Redesigning an antibody loop by loop against a DUF4222 protein

The target is a DUF4222 domain-containing protein from Acinetobacter, and the sequence used here may be only one domain of it: MLEQSEKYDFLIGDVVVLTKQCRNFYSNDLFEIKGKATQRLWSIKSSNHLIIVATNEIRSASVAELQAKRRLTKAEQALAEVS

The starting antibody, with each chain numbered sequentially from its first residue: VH: QVQLPESGPRLVKPSETLSLTCSVSGESINNDRYWWTWIRQHPGKGLEWIGNIDPRGDTYYSPSLKTRLTISIDTSKNQFYLRLNSATAADTAVYYCARESSITVPQIYTYLVMDVWGQGTTVTVSS VL: DIVMTQSPLSLPVTPGEPASISCRSSQSSVDEEGFLSLDWYLQKPGQSPQLLIYLASYRFSGVPDRFSGSGSGTYFTLKISRVEAEDVGVYYCMQESVNESTFGQGTKVEIK

Co-folded model of the target and the binder:
Amino acid sequence: MLEQSEKYDFLIGDVVVLTKQCRNFYSNDLFEIKGKATQRLWSIKSSNHLIIVATNEIRSASVAELQAKRRLTKAEQALAEVS
Amino acid sequence: QVQLPESGPRLVKPSETLSLTCSVSGESINNDRYWWTWIRQHPGKGLEWIGNIDPRGDTYYSPSLKTRLTISIDTSKNQFYLRLNSATAADTAVYYCARESSITVPQIYTYLVMDVWGQGTTVTVSS
Amino acid sequence: DIVMTQSPLSLPVTPGEPASISCRSSQSSVDEEGFLSLDWYLQKPGQSPQLLIYLASYRFSGVPDRFSGSGSGTYFTLKISRVEAEDVGVYYCMQESVNESTFGQGTKVEIK
């Protein structure tokens, strides 16, 4: 039941994008989870970057983002969902 | 100036629940760059991490306390809380709340530090 | 479980002389990216703890440059190049793992 999950733990290999909480670094890359560094910090890698981020600075990539191979804006995601 | 006064009963009877409040002043507790942390210090001993919570309510607890421990947050009151059930004399300590902040480091992008601490409040568990 | 072992536990010092405190972790927190989680705190008499050093070697804002940190893997050192009377108190190292945060036992620095 997806309703039971109140806390997201990522798995190695999951594809994520940066959220708006990630204020000091900007990228539209898709990142792969490489590992968990601490309780709340993750090592993530793209073709351009290898960085450490907090759990709230990432989210799972959507299907539309996987297809586009980049992070999409809220408007871009909404458009992809209707097409 | 951010301040984190701790408050709550200073004397708790054995088997009762230890309950403390940390009141955050000088900024909003509802800030995604912060985690809110409880730490304690037993008489004549060192610091012990208890747990933390973010504004969304995600918690991380010390394994040794997890079965008795609840940390919660009320963003509308700008407060977060500690509840420790089934208190014993071993829970006698000075209790601190702390702000844990994200900072950017050139070789990595996020690192977390406890940069603001409350003054501490002593709780005695005794008959 | 991480065990953080500090040495020495008591460190009497003469003002103006150097001091060194070590911290050993029972396991490394370094991943393939070389990330290290190790912080140093000072609790002066009658006060709350305060952050001195983060990520093993970075001085926190307002911390005097006589404080320096170093180390990697499982062994870390805090140094005070010339101890001042105001530097007395208990120094704690701290490390966050995937399961918990753990403080060392503390090193009490006092003027002899």
């Amino acid at each position: 039941m997806l309703e039971q999950s109140e806390k997201y733990d990522f798995l190695i290999g999951d594809v994520v994008v940066l959220t708006k909480q990630c204020r000091n670094f900007y990228s539209n890359d898709l990142f792969e989870i490489k590992g968990k560094a601490t309780q709340r910090l993750w090592s993530i890698k793209s073709s351009n970057h290898l960085i450490i981020v907090a759990t709230n600075e990432i989210r799972s990539a959507s299907v539309a983002e996987l297809q586009a191979k980049r992070r999409l804006t809220k408007a871009e995601q909404a458009l992809a969902e209707v097409s | 100036q951010v301040q984190l006064p701790e408050s709550g009963p200073r004397l708790v009877k054995p088997s009762e629940t230890l309950s403390l409040t940390c009141s955050v002043s000088g900024e909003s507790i509802n800030n995604d760059r912060y985690w809110w942390t409880w730490i304690r210090q037993h008489p004549g001993k060192g610091l012990e991490w208890i747990g933390n919570i973010d504004p969304r309510g995600d918690t991380y607890y010390s394994p040794s306390l997890k079965t008795r421990l609840t940390i919660s947050i009320d963003t509308s009151k700008n407060q977060f809380y500690l509840r420790l059930n089934s208190a014993t004399a071993a829970d006698t300590a000075v209790y601190y709340c702390a702000r844990e902040s994200s900072i950017t480091v050139p070789q990595i992008y996020t690192y977390l530090v406890m940069d603001v601490w409350g003054q501490g409040t002593t709780v005695t568990v005794s008959s | 479980d991480i065990v953080m072992t500090q040495s020495p536990l008591s460190l009497p010092v003469t003002p103006g002389e150097p001091a060194s405190i070590s911290c050993r972790s029972s396991q490394s927190s370094v991943d393939e990216e070389g990330f290290l989680s190790l912080d140093w705190y000072l609790q002066k008499p009658g006060q709350s703890p305060q952050l001195l050093i983060y990520l093993a070697s970075y001085r926190f804002s307002g911390v005097p440059d006589r404080f320096s940190g170093s180390g990697s893997g499982t062994y870390f050192t805090l140094k005070i190049s010339r101890v001042e009377a105001e530097d007395v108190g208990v120094y704690y190292c701290m490390q966050e793992s995937v399961n918990e945060s753990t403080f060392g036992q503390g090193t009490k620095v006092e003027i002899k």

Every structure and every binding effect described below was computed, not measured.

The first round tested light-chain N99D, a mutation in CDR-L3. It is predicted to be neutral, so the starting antibody remained the running best. N99 used its own backbone to hydrogen-bond to the target's Q39, and D99 kept that bond. Since the contact doesn't come from the side chain, exchanging an amide for an acid probably had little to disturb.

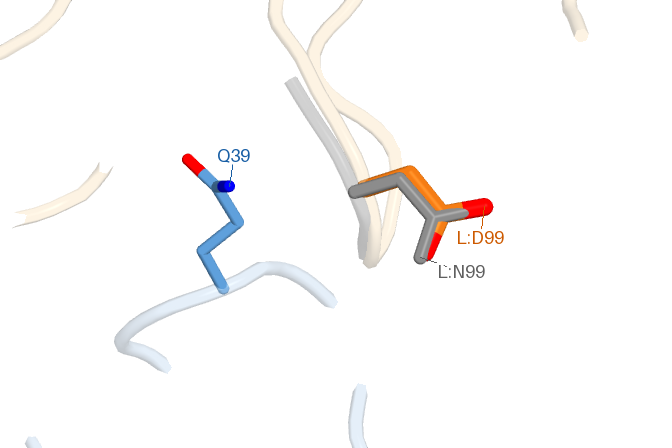
Light-chain N99D beside the target's Q39, with the old side chain in gray, the new one in orange and the target residue in blue. Only one of the repeated predictions is pictured each time, with dashes for its possible hydrogen bonds; some don't hold up in repeat predictions, and the text doesn't count them.

The next round paired heavy-chain Y109D, in CDR-H3, with light-chain F35I, in CDR-L1. Together they are predicted to impair binding severely, and neither was kept. Y109 had lain against the target's F25 and I51, while F35 covered A37, L41 and I52. The model gave no reliable placement for the mutated complex, so the new contacts can't be read. A likely problem is the aspartate, whose negative charge suits a greasy surface poorly. The smaller isoleucine may also have contributed, and the pair can't be separated.

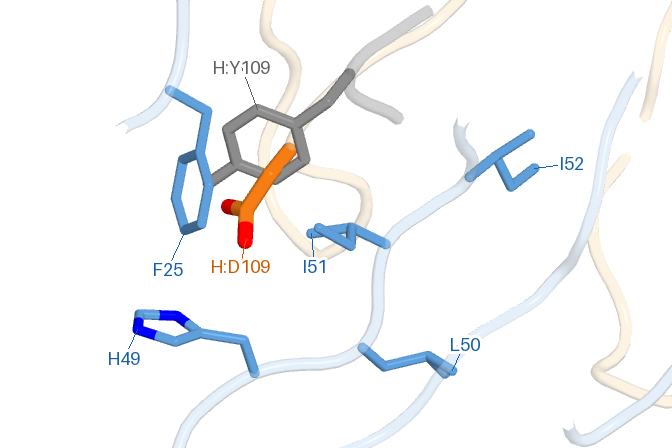
Heavy-chain Y109D, shown with the target's F25, H49, L50, I51 and I52.

Heavy-chain Y111S/light-chain E96D came next, one mutation in CDR-H3 and the other in CDR-L3. The combination is predicted to be strongly deleterious, and the running best stood. Y111 had only a glancing contact with the target's L41. E96 did more, resting on T38 and forming a salt bridge with R40. Aspartate keeps the charge but is shorter, so it may not reach R40 as well. That remains a guess, because the new pose was unreliable and either mutation could be to blame.

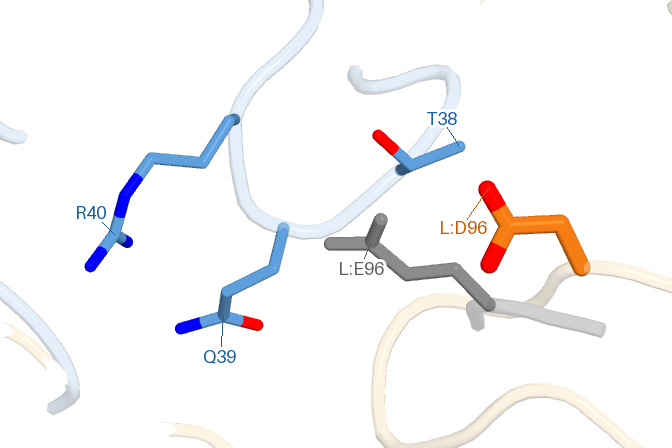
Light-chain E96D, with the target's T38, Q39 and R40.

In the following round, heavy-chain Y60L in CDR-H2 was joined to Y111H in CDR-H3 of the same chain. This pair is predicted to impair binding, and it was dropped. Y60 had packed against the target's Q39 and R40, whereas Y111 still made only its light contact with L41. Leucine has neither the aromatic ring nor the hydroxyl of tyrosine, which may matter beside such polar neighbors. With no dependable pose for the pair, the share owed to Y111H is unknown.

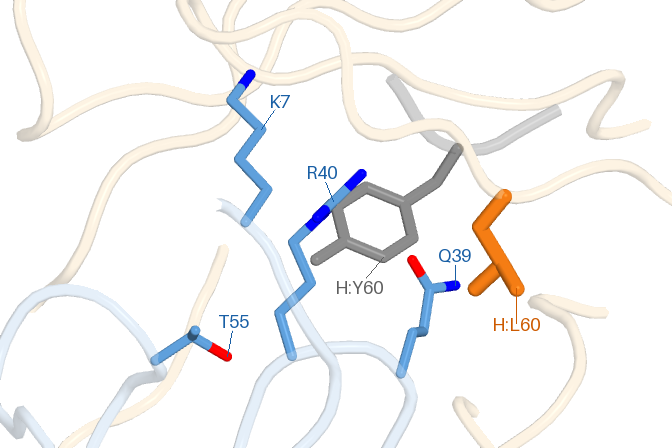
Heavy-chain Y60L, near the target's K7, Q39, R40 and T55.

Two CDR-H3 mutations, heavy-chain T104E/Y109I, were then tried together. They are predicted to be neutral, and the running best was unchanged. T104 had both touched the target's N24 and hydrogen-bonded to it; E104 kept the touch but lost the bond. I109 held the same two neighbors as the tyrosine before it, F25 and I51. Isoleucine is hydrophobic, which probably explains why it could stay against that surface. Whether one mutation masked an effect of the other can't be told from this round.

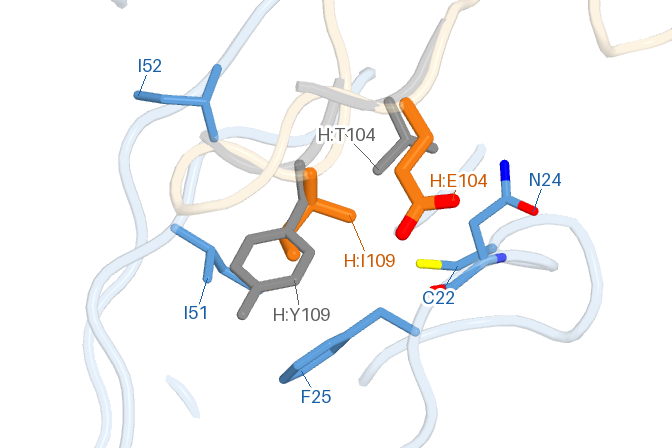
Heavy-chain T104E and Y109I, with the target's C22, N24, F25, I51 and I52.

Heavy-chain I108Y/L112F changed two more positions in CDR-H3. The pair is predicted to improve binding, and both mutations were carried forward into a new running best. I108 had packed on the target's I52; Y108 settled on F25 and I51 instead, while the neighboring Y109 gave up its contacts with those same two residues. F112 kept L112's contacts with R40 and L41 and added A54. Elsewhere, the side chain of Y60 gained a hydrogen bond to the backbone of Q39, and the backbone of D32 lost one to N56. The larger aromatic side chains may simply cover more of the target, but the gain can't be assigned to either one alone.

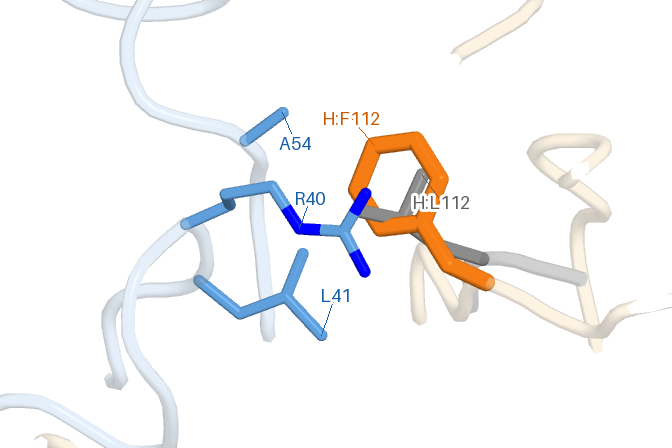
Heavy-chain L112F, with the target's R40, L41 and A54.

Heavy-chain Q107R, also in CDR-H3, was tested by itself on that background. It is predicted to be beneficial and became part of the running best. Q107 had made only slight contact with the target's L50 and I51. R107 packed on L50 and I52, its side chain hydrogen-bonded to the backbone of L50, and its own backbone paired with that of I52. Arginine's longer, polar side chain probably gave it the reach for this. The loop shifted in the process: Y108 moved from F25 to I52, Y109 returned to F25, and T110 lost its backbone bond to I52 along with its packing on V53.

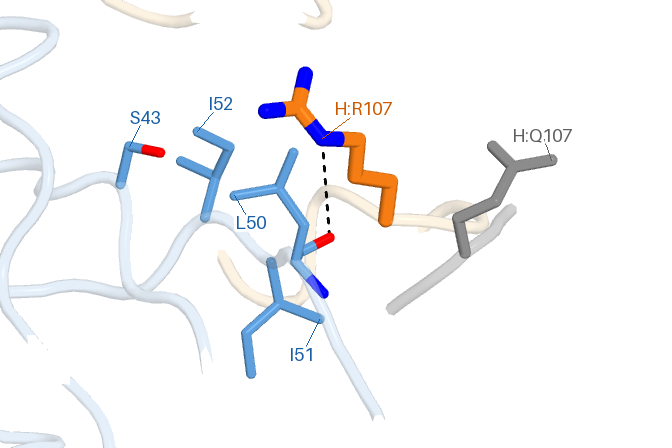
Heavy-chain Q107R, with the target's S43, L50, I51 and I52.

Heavy-chain D32S/Y108R joined a mutation in CDR-H1 to one in CDR-H3. The two together are predicted to impair binding, so the running best stayed as it was. D32 had formed a salt bridge with the target's R23, and S32 was left with faint contacts to Q21 and N56. Serine carries no charge, so it can't replace that salt bridge. R108 moved from I52 to F25 and I51, and R107 lost both its packing on L50 and its backbone bond to I52. The damage can't be divided between the two mutations.

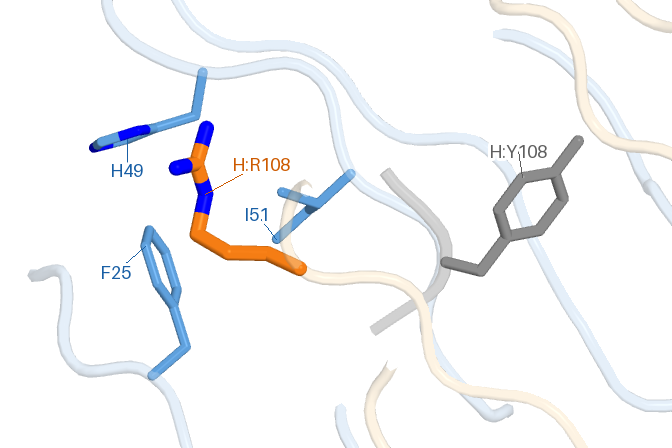
Heavy-chain Y108R, with the old binder laid onto the new pose and the target's F25, H49 and I51 drawn.

A single CDR-H3 mutation followed, heavy-chain T110D. It is predicted to be strongly deleterious, and T110 was retained. This threonine packed on the target's L41 and A54 and hydrogen-bonded to E57. Aspartate would bring a negative charge close to the negative E57, and repulsion is a reasonable suspect. The model offered no trustworthy pose in which to check it.

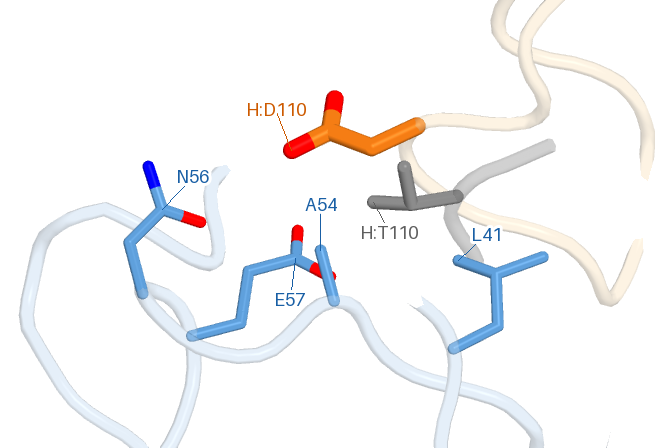
Heavy-chain T110D, with the target's L41, A54, N56 and E57.

Heavy-chain Y108F revisited the tyrosine introduced earlier, removing only its hydroxyl. It is predicted to impair binding, and Y108 stayed. F108 packed on the target's F25 and I51 rather than I52. R107 again lost its contact with L50 and its backbone bond to I52, although T110 recovered its own bond to I52. Y108 had no recorded hydrogen bond to the target, so the contacts don't show directly why the hydroxyl matters. An aromatic ring alone, it seems, is not enough here.

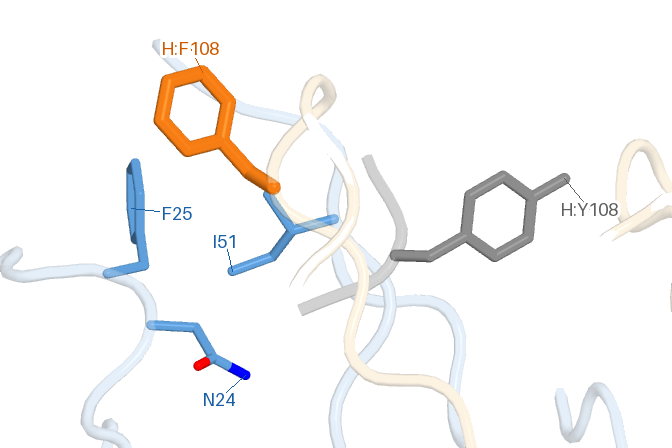
Heavy-chain Y108F, with the old binder laid onto the new pose and the target's N24, F25 and I51 drawn.

Heavy-chain Y109I then returned, this time without T104E. Here it is predicted to improve binding by a wide margin, and it was carried forward. Y109 had touched the target's N24, F25 and I51. I109 gave up N24, kept F25 and I51, and added V53, while its backbone bond to I52 survived and T110 regained one of its own. A compact hydrophobic side chain probably suits these mostly hydrophobic neighbors. The same mutation had been neutral beside T104E on the older background, so its value may depend on its surroundings, on T104, or on both.

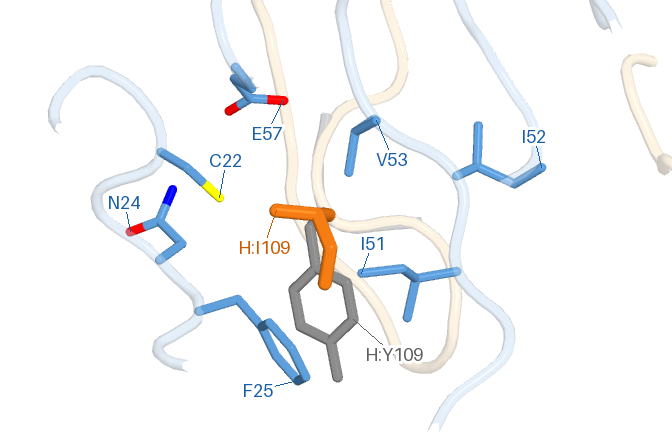
Heavy-chain Y109I, with the target's C22, N24, F25, I51, I52, V53 and E57.

The next pair was heavy-chain Y60W in CDR-H2 with light-chain V30L in CDR-L1. It is predicted to be strongly deleterious, and both original residues were kept. W60 still packed on the target's Q39 and R40 and even added K7, but the side-chain hydrogen bond to the backbone of Q39 was gone. Tryptophan lacks tyrosine's hydroxyl, which may account for that loss. L30, meanwhile, lost the contact V30 had made with A37, so the blame can't be placed on one chain.

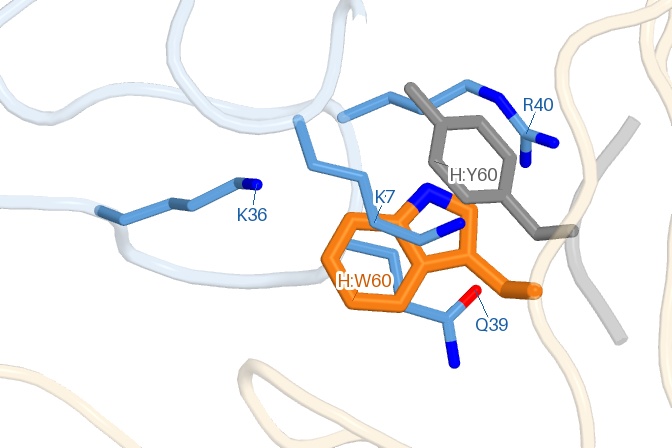
Heavy-chain Y60W, with the target's K7, K36, Q39 and R40.

Heavy-chain R107Q/T110D put glutamine back at one CDR-H3 position and aspartate at another. The result is predicted to be severely impaired binding, and the running best held. Q107 kept the backbone bond to the target's I52 but lost the packing on L50 and I52. D110 lost every contact T110 had made, including the hydrogen bond to E57, and sat near that residue with the same negative charge. Repulsion there fits the earlier T110D result, though this round doesn't show how much R107Q added.

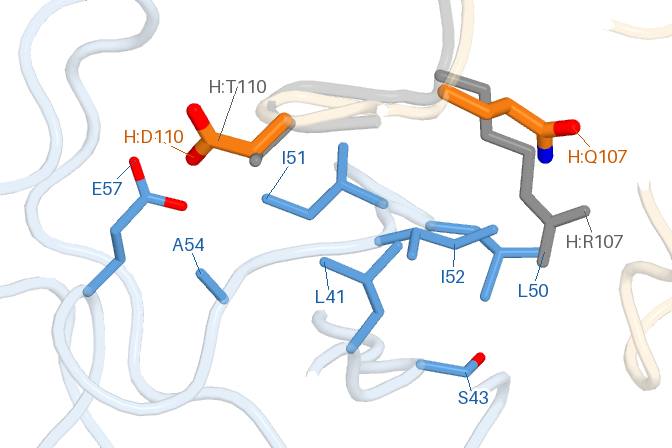
Heavy-chain R107Q and T110D, with the target's L41, S43, L50, I51, I52, A54 and E57.

Heavy-chain R56N changed a CDR-H2 residue on its own. It is predicted to be strongly deleterious, so R56 remained. The arginine had packed on the target's Q4, and the shorter asparagine made no lasting contact, presumably because it can't reach. The light chain's D31 also lost its hydrogen bond to S43. One lost contact with Q4 looks small beside so large a predicted drop, and the contacts leave part of it unexplained.

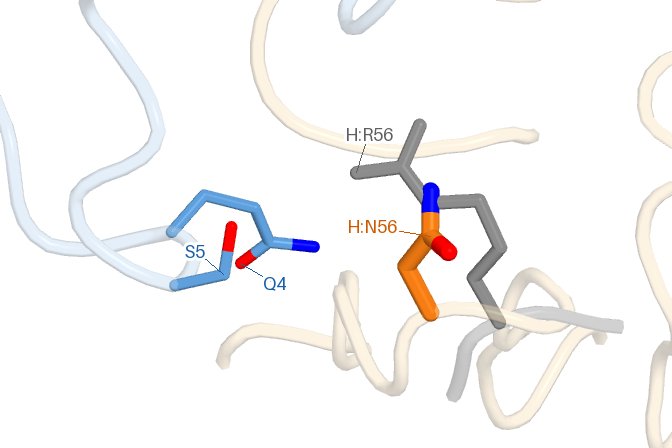
Heavy-chain R56N, with the target's Q4 and S5.

Heavy-chain I109V trimmed the isoleucine in CDR-H3 to a slightly smaller relative. This mutation is predicted to be neutral, and I109 was kept. V109 held the same contacts with the target's F25, I51 and V53 and the same backbone bond to I52, as expected from two such similar side chains. D31 lost its bond to S43 here too, without a predicted penalty, so that loss alone is a poor explanation for the R56N result.

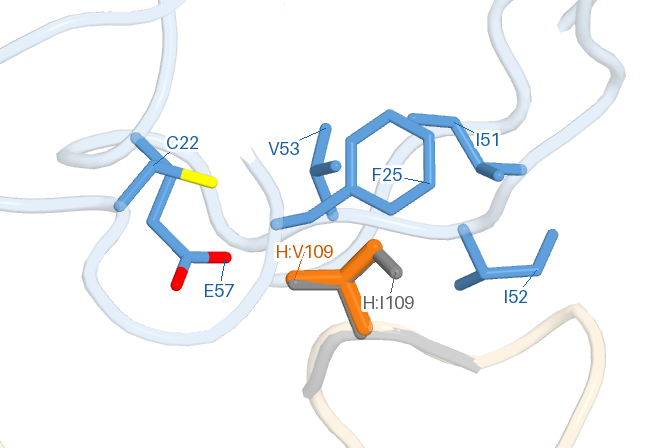
Heavy-chain I109V, with the target's C22, F25, I51, I52, V53 and E57.

Heavy-chain R56S/E100Q combined mutations in CDR-H2 and CDR-H3. Together they are predicted to impair binding, and neither was adopted. S56, like N56, lost the contact with the target's Q4. Q100 lost the salt bridge E100 had formed with R40, as expected for a side chain without a charge. The light chain's E96 let go of R40 as well, and the backbone of N99 let go of Q39. New bonds from heavy-chain N52 and D54 to Q39 and R40 evidently didn't make up for this in the prediction.

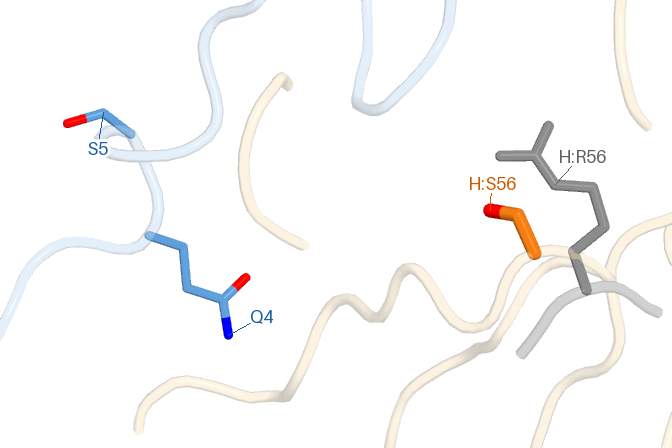
Heavy-chain R56S, with the target's Q4 and S5.

The overall best design carries four heavy-chain mutations, Q107R/I108Y/Y109I/L112F, all in CDR-H3, and is predicted to bind far better than the starting antibody: VH: QVQLPESGPRLVKPSETLSLTCSVSGESINNDRYWWTWIRQHPGKGLEWIGNIDPRGDTYYSPSLKTRLTISIDTSKNQFYLRLNSATAADTAVYYCARESSITVPRYITYFVMDVWGQGTTVTVSS VL: DIVMTQSPLSLPVTPGEPASISCRSSQSSVDEEGFLSLDWYLQKPGQSPQLLIYLASYRFSGVPDRFSGSGSGTYFTLKISRVEAEDVGVYYCMQESVNESTFGQGTKVEIK

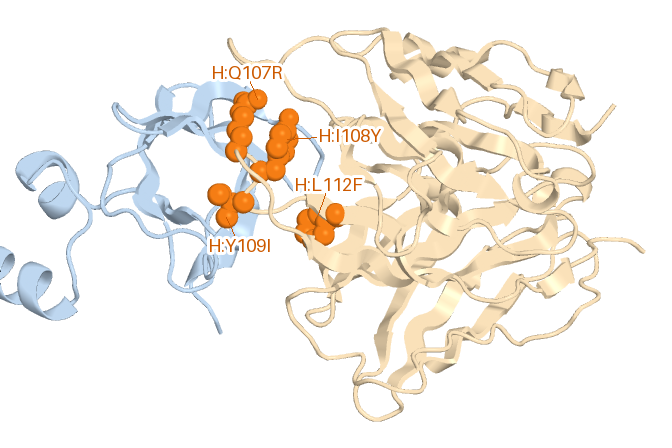
The whole complex, with the target in pale blue, the binder in pale orange and the side chains that differ from the start as orange spheres.

What the predictions favor against this target is a CDR-H3 that lies along its hydrophobic strand, around L50 to V53. Heavy-chain position 109 wants a hydrophobic side chain: isoleucine and valine looked equivalent, while aspartate appeared only in a pair that fared very badly. Position 107 favors a long arginine over glutamine. Position 108 favors tyrosine over phenylalanine, and arginine did poorly there alongside D32S. Phenylalanine at 112 came in with I108Y, so its own worth is unproven.

Around that strand, charge and polarity matter more. Threonine at 110 suits the spot beside the target's E57, and an acid there is best avoided. R56 is worth keeping, since asparagine alone was costly and serine did no better than join a losing pair. Y60 also looks worth keeping, though leucine and tryptophan were each tested only with a partner. The target's R40 favors acidic partners, heavy-chain E100 and light-chain E96, and R23 favors D32; the evidence for all three comes from combined mutations. Light-chain N99 is more forgiving, because its backbone makes the contact.